# Changing a minibinder step by step against a PPC domain-containing protein

The target is a PPC domain-containing protein with the sequence: MNMEAISGQFQCYPLRLHPGQEIYSSLLKFVRSNHLTSAFILTCVGSVTKAHLRMTNTEATKHYEGHFEIVSLVGTLSGGEKGHLHICLSNERGEVIGGHVMGDLIVYTTAEVMIGSCKISLSPDQWIQKQDMTN

The starting minibinder is: SAEEAERREIGRMQKEFAEEAAQAVQEAEESGDPDRLREALEDAEDDYRSILRALETIGINDPAFERDIESRLRRVERRLAQ

Predicted starting complex, target first:
Amino acid sequence: MNMEAISGQFQCYPLRLHPGQEIYSSLLKFVRSNHLTSAFILTCVGSVTKAHLRMTNTEATKHYEGHFEIVSLVGTLSGGEKGHLHICLSNERGEVIGGHVMGDLIVYTTAEVMIGSCKISLSPDQWIQKQDMTN
Amino acid sequence: SAEEAERREIGRMQKEFAEEAAQAVQEAEESGDPDRLREALEDAEDDYRSILRALETIGINDPAFERDIESRLRRVERRLAQ
């Protein structure tokens, strides 16, 4: 594996989402519209009424409805073409469910997201290509 | 009740959201940039659909606001079809 260090300038972008907005698609649109590169989620606080998740070791997905606090939302958004996000949600009893986000994360009251972007001296294709060479 | 107070606050947030969407379309129109205008209209379409979804999901009973947003959505859809 050839893992040369690639560094870049970090920028942080705050975003507030409104009730009824869908988080996954909204984040991707935000990244695309603002031409962010190597984007990722720094933090997210808020609540949702719906989530569509895939659990580990299964191809089956689950749809959740209710009132959930976002305990964590992490992952990459890259250039806004596709995200890889994992979420943990808690219910009113404090029970936590989590999984791979398939979409349909519908904001209940608000979702406040801090999005990071790392501008690198090499193009994103060069960065991705170096990682793929280890496959 | 606390639930009723929360619904009223969310309703106020949705009205603010609707005004923000309309303002963005107006600013895009004033720019004279047709690509910027089309993007703003697409965003407003998404925003208005999100508002209607929130009214239904949260159970906010505001028929006048709902009709207003439905009218705004129809106008945006017509403009995008042109």

Every structure described here, and every gain, loss or tie in binding, is computed rather than measured.

Step 1. The change D43V removes an aspartate on the binder's helix 2 that forms a salt bridge with the target's Lys29. By prediction, D43V appears to be neutral. Val43 makes no lasting contact, and the binder's Ile10 loses touch with the target's Thr109. The bridge may be worth little alone, perhaps because the binder's Asp46 also pairs with that lysine. The starting design remains the parent, the best design so far and the one on which the next change is made.

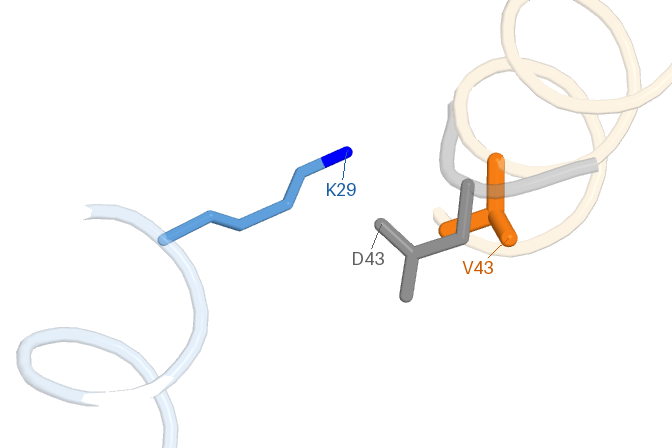
D43V beside the target's Lys29, with the old side chain in gray, the new one in orange and the target in blue. Only one of the repeated predictions is pictured each time, with dashes for its possible hydrogen bonds; only those that persist from model to model count as bonds in the text.

Step 2. M13S shortens a methionine on helix 1 that rests against the target's Pro19. The computed call on M13S: better. Ser13 still touches Pro19 and adds a hydrogen bond to the target's His18, while the binder's Glu6 and Ile10 both settle against the target's Tyr108. A small hydroxyl side chain probably suits the histidine and may let the helix sit more snugly. M13S is carried forward.

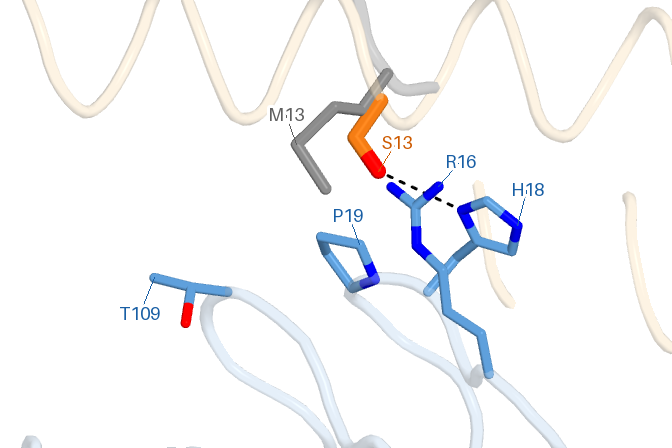
M13S with the target's Arg16, His18, Pro19 and Thr109.

Step 3. E42K reverses the charge of a helix 2 glutamate that has no regular partner on the target. In silico, the E42K variant's affinity is on par with the parent's. Lys42 finds no partner either, so the position seems too far from the interface for its charge to matter. The parent is unchanged.

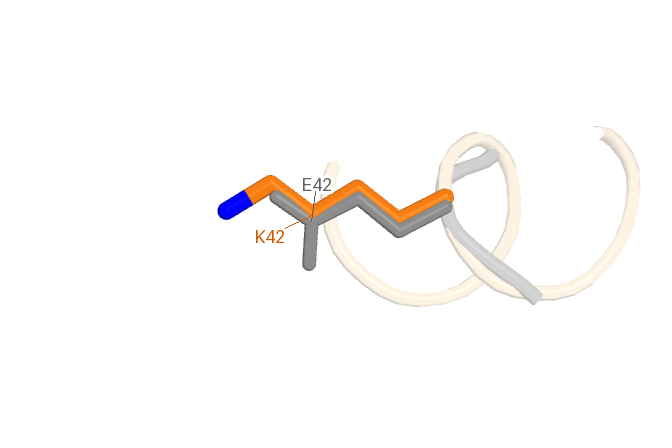
E42K, with no target residue near enough to draw.

Step 4. I10T puts threonine in place of a helix 1 isoleucine that nestles against the target's Pro19, Tyr108 and Thr109. The I10T mutant is expected to bind less avidly than the parent. Thr10 reaches only Pro19. The binder's Ser13 also loses its hold on the target's His18 and Pro19, and its Glu6 leaves Tyr108, although its Thr57 and Ile58 gain contact with the target's Thr49 and Pro19, respectively. The smaller, more polar side chain probably fills this patch too poorly to keep helix 1 seated. Ile10 stays.

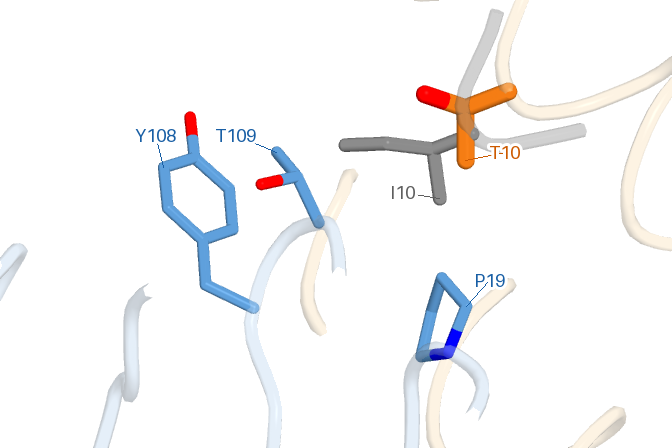
I10T with the target's Pro19, Tyr108 and Thr109.

Step 5. E39S trims a helix 2 glutamate that only grazes the target's Ser33. As modelled, E39S appears to leave binding unaltered. Ser39 has no persistent contact, which suggests that the original touch contributes little. The change is not kept.

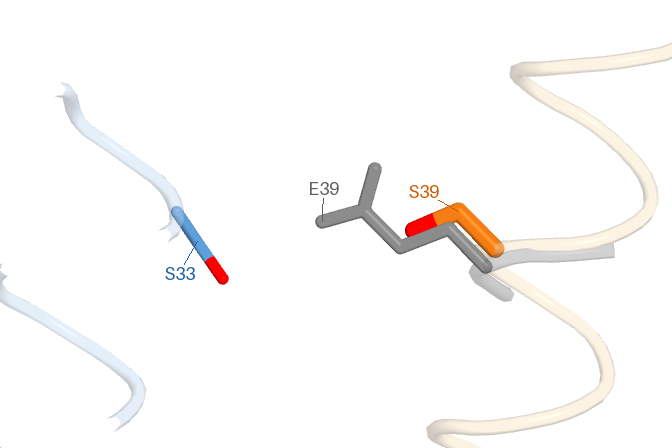
E39S beside the target's Ser33.

Step 6. A54D places a carboxylate on helix 2 where an alanine lies against the target's Pro19. For A54D, the predicted call is worse. Asp54 meets the target's Gly20 instead. The binder's Gln14 and Arg53 lose their hydrogen bonds to the backbone of Pro19 and Gly20, respectively, though its Glu20 gains contact with the target's His18. A larger, charged group is probably hard to accommodate so close to this target loop, where it would have to shed water. The parent keeps Ala54.

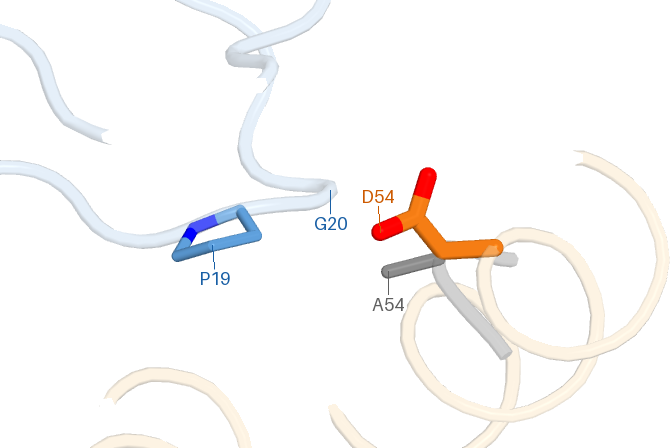
A54D with the target's Pro19 and Gly20.

Step 7. E20K, D46K and A54L come together. In the parent, Glu20 on helix 1 hydrogen-bonds to the target's His18, while on helix 2 Asp46 pairs with the target's Lys29 and Ala54 touches its Pro19. In silico, this variant's affinity falls far below the parent's. No reliable binding arrangement emerges, so its contacts cannot be read. Lys46 may repel Lys29, Lys20 may be a poor partner for His18, and Leu54 may crowd the loop, but the blame cannot be divided among them. None is carried forward.

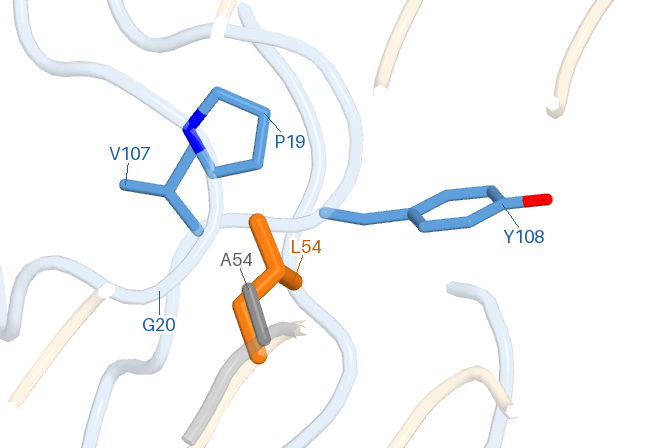
A54L, with the variant laid onto the parent's pose, beside the target's Pro19, Gly20, Val107 and Tyr108.

Step 8. F17H exchanges one ring for another on helix 1, where phenylalanine leans on the target's His18 and Gln21. The F17H mutant should, by prediction, bind more avidly than the parent. His17 keeps both neighbours and adds a hydrogen bond to Gln21, while the binder's Gln14 loses its bond to the backbone of the target's Pro19. A ring with polar nitrogens plausibly matches these polar residues better than a plain hydrocarbon does. F17H joins M13S in the parent.

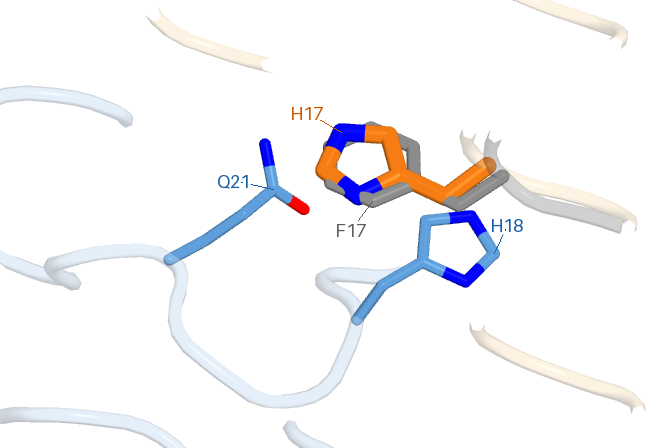
F17H with the target's His18 and Gln21.

Step 9. This step combines E6Q, E16R and E39D. On helix 1, Glu6 touches the target's Thr109 and Glu16 forms a salt bridge with the target's Arg16; on helix 2, Glu39 brushes the target's Ser33. In the calculation, the combination appears to compromise binding. Gln6 lies against Thr109 and the target's Tyr108, hydrogen-bonding to the tyrosine, Asp39 is out of contact, and the binder's Arg53 gains the target's Ile106. The binder's new arginine, however, sits close to the target's Arg16. Turning attraction into repulsion is the likeliest cause, although E16R is not tested alone. The parent stands.

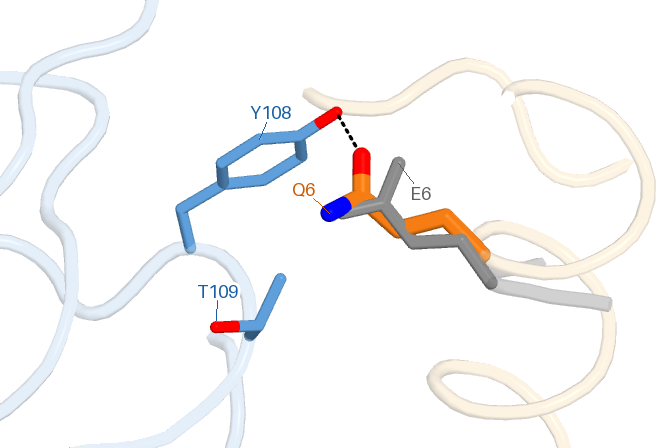
E6Q with the target's Tyr108 and Thr109.

Step 10. I10M substitutes a flexible, unbranched side chain for the isoleucine that meets the target's Pro19, Tyr108 and Thr109. The computed call on I10M: worse. Met10 keeps Pro19 and Thr109 but misses Tyr108, and the binder's Ser13 no longer rests on Pro19. The binder gains a hydrogen bond from Ser50 to the backbone of the target's Gly20 and a contact between Ile58 and Pro19, apparently without making up the loss. Taken with I10T, this suggests that the site needs isoleucine's shape as well as its hydrophobicity. Ile10 is retained.

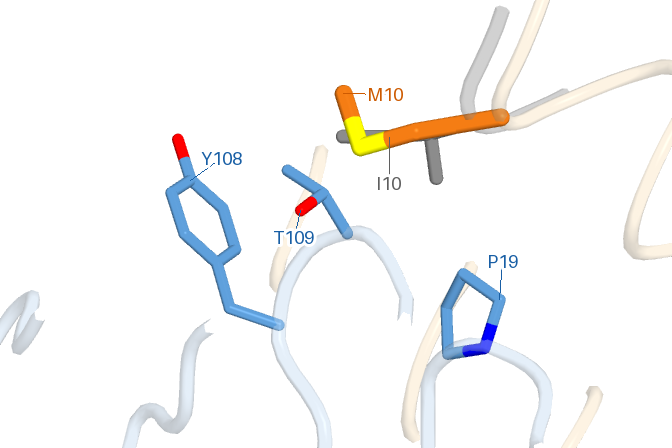
I10M with the target's Pro19, Tyr108 and Thr109.

Step 11. E6P introduces proline early in helix 1, where glutamate contacts the target's Thr109. In silico, the E6P variant's affinity declines relative to the parent's. Pro6 only skims the target's Tyr108. Proline has little reach and lacks the backbone hydrogen used in helical bonding, so it may both give up contact and disturb the helix. The change is dropped.

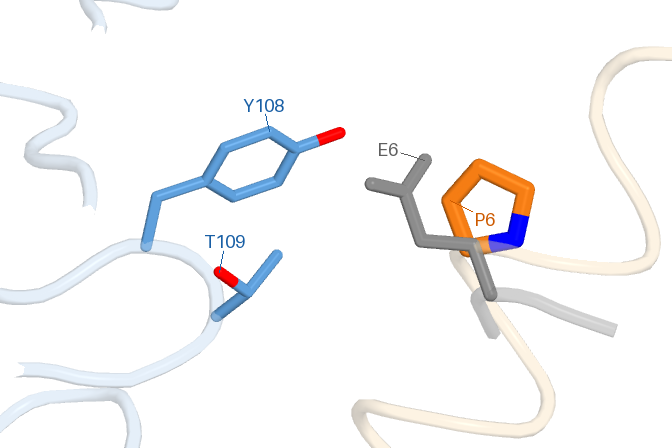
E6P with the target's Tyr108 and Thr109.

Step 12. Q14A, E30D and S50A each shrink a side chain. On helix 1, Gln14 touches the target's Pro19 and Glu30 has no partner; on helix 2, Ser50 lies against the target's Gly20 and Gln21. This mutant is expected to bind more avidly than the parent. Ala50 keeps the serine's contacts, while Ala14 and Asp30 make none that last. The binder's Glu16 gains contact with the target's His18, and its Ile58 eases away from the target's Tyr108. Alanine may stabilize the helices and fit closely against the loop, but the contacts do not clearly explain the gain, and no single change can take the credit. All three enter the parent.

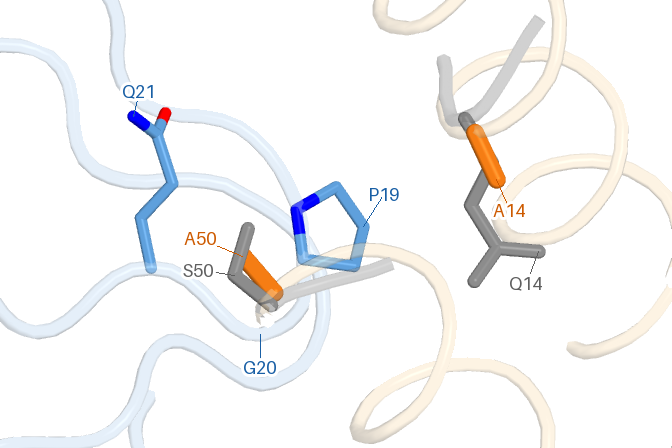
S50A and Q14A with the target's Pro19, Gly20 and Gln21.

Step 13. E20M, D43G and R53V replace three charged binder residues. Glu20 hydrogen-bonds to the target's His18, Asp43 pairs with its Lys29, and Arg53 bonds to the backbone of its Gly20. By prediction, the set appears to weaken binding. Met20 scarcely reaches His18, Gly43 has no partner, and Val53 touches Gly20 without the hydrogen bond. The lost polar interactions probably add up, and glycine may also loosen helix 2, though these effects cannot be separated. The parent is unchanged.

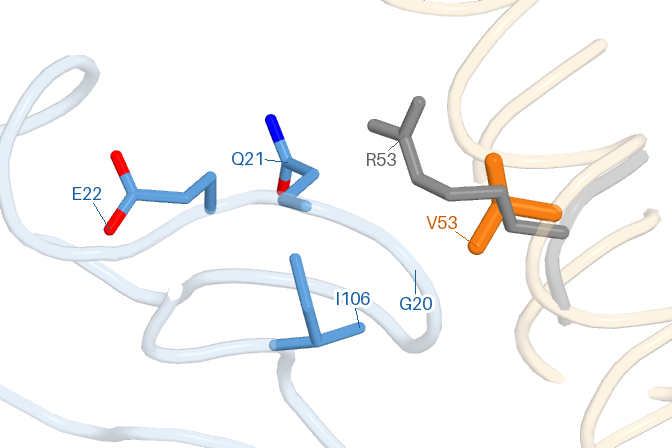
R53V with the target's Gly20, Gln21, Glu22 and Ile106.

Step 14. T57Y puts a large aromatic residue on helix 2 where threonine just brushes the target's Thr49. For T57Y, the predicted call is no difference. Tyr57 spreads across the target's Thr49, His67 and Tyr108 and hydrogen-bonds to His67. These added contacts do not explain the tie; perhaps the cost of immobilizing the tyrosine and stripping its water cancels them. Thr57 stays.

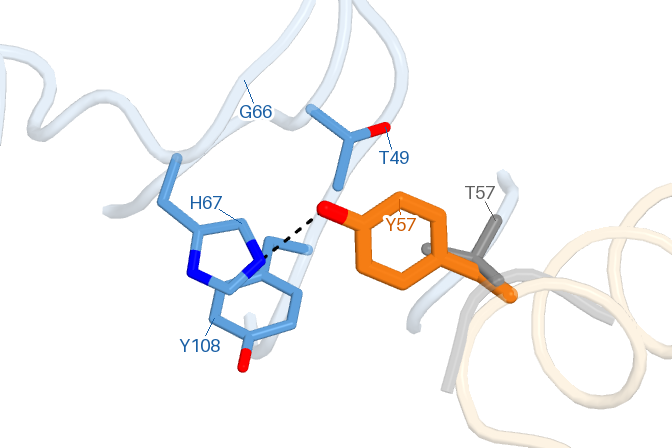
T57Y with the target's Thr49, Gly66, His67 and Tyr108.

Step 15. I58H replaces a helix 2 isoleucine in glancing contact with the target's Tyr108. In silico, the I58H variant's affinity is about level with the parent's. His58 rests against Tyr108 and hydrogen-bonds to its backbone, but the binder's Ile10 loses that same tyrosine. One interaction may simply be traded for another. The change is not adopted.

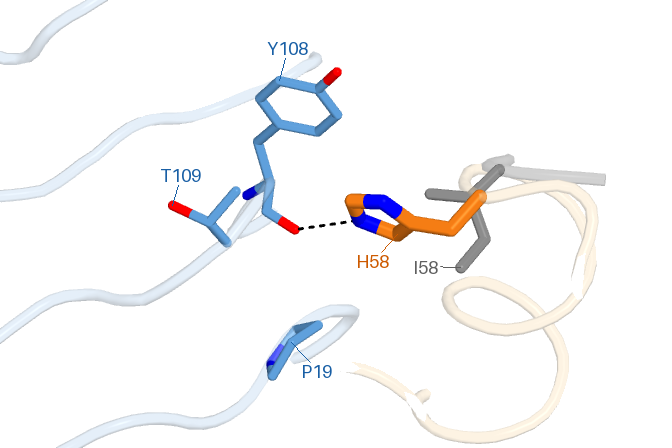
I58H with the target's Pro19, Tyr108 and Thr109.

Step 16. E6Q, D43V and A54P are made together. In the current parent, Glu6 touches the target's Tyr108 and Thr109 and hydrogen-bonds to the tyrosine, Asp43 pairs with the target's Lys29, and Ala54 meets its Pro19. This mutant should, by prediction, bind far less avidly than the parent. Gln6 and Pro54 preserve the old contacts, Val43 loses the salt bridge, and the binder's Arg53 gains contact with the target's Gly20 and Ile106. The contacts hardly account for so large a drop. Since D43V alone is neutral in the starting design, strain from a proline within helix 2 is the main suspect, though it is not isolated. All three are discarded.

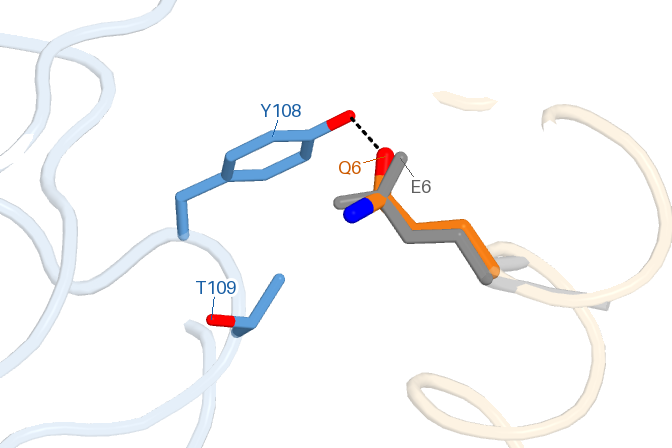
E6Q beside the target's Tyr108 and Thr109.

Step 17. N61D adds a negative charge in a binder loop, where asparagine has no stable contact with the target. As modelled, N61D appears to be neutral. Asp61 is likewise unengaged, probably because it lies outside the interface. The parent keeps Asn61.

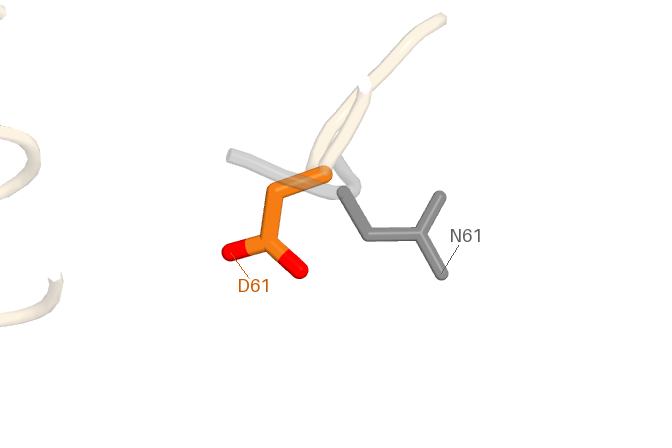
N61D, with no target residue near enough to draw.

The best design overall is the one made in step 12, which carries M13S, Q14A, F17H, E30D and S50A. It is predicted to bind far better than the starting design, and its interface is modelled with confidence.

Its sequence is: SAEEAERREIGRSAKEHAEEAAQAVQEAEDSGDPDRLREALEDAEDDYRAILRALETIGINDPAFERDIESRLRRVERRLAQ

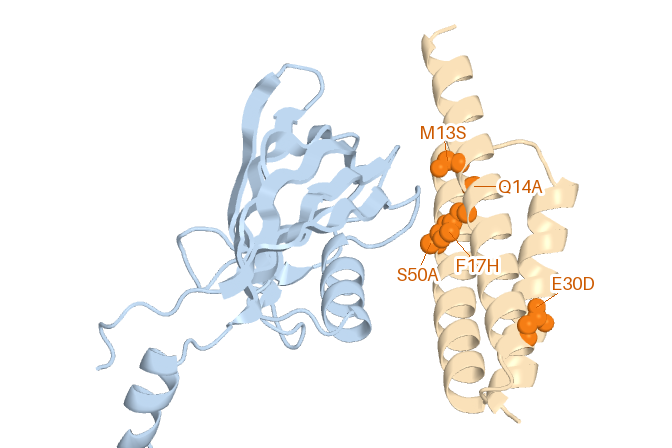
The whole final complex, with the target in pale blue, the binder in pale orange and the side chains that differ from the start as orange spheres.

The predictions favor a binder that fits closely around the target's loop from His18 to Gln21. On helix 1, they prefer isoleucine at position 10, spanning the target's Pro19, Tyr108 and Thr109, and a small hydrogen-bonding residue such as serine at 13, facing its His18. At 17 they prefer histidine's polar ring beside His18 and Gln21, although its hydrogen bond to Gln21 is absent from the final model. On helix 2, they favor alanine at 54 against Pro19. Alanine also suits positions 14 and 50, with the caveat that these changes are only tested as part of a group.

Around this core, the favored design keeps polar partners for the target: Glu6 for Tyr108, Glu16 for Arg16, Glu20 for His18, Asp43 and Asp46 for Lys29, and Arg53 for the backbone of Gly20. Support for most of these comes from combined changes, and Asp43 alone appears dispensable. The predictions argue against threonine or methionine at 10 and aspartate at 54, and probably against bulk at 54, proline in the contacting helices, and positive charges facing the target's Arg16 or Lys29. The single changes at binder positions 39, 42, 57, 58 and 61 bring no predicted gain, even where they add contacts.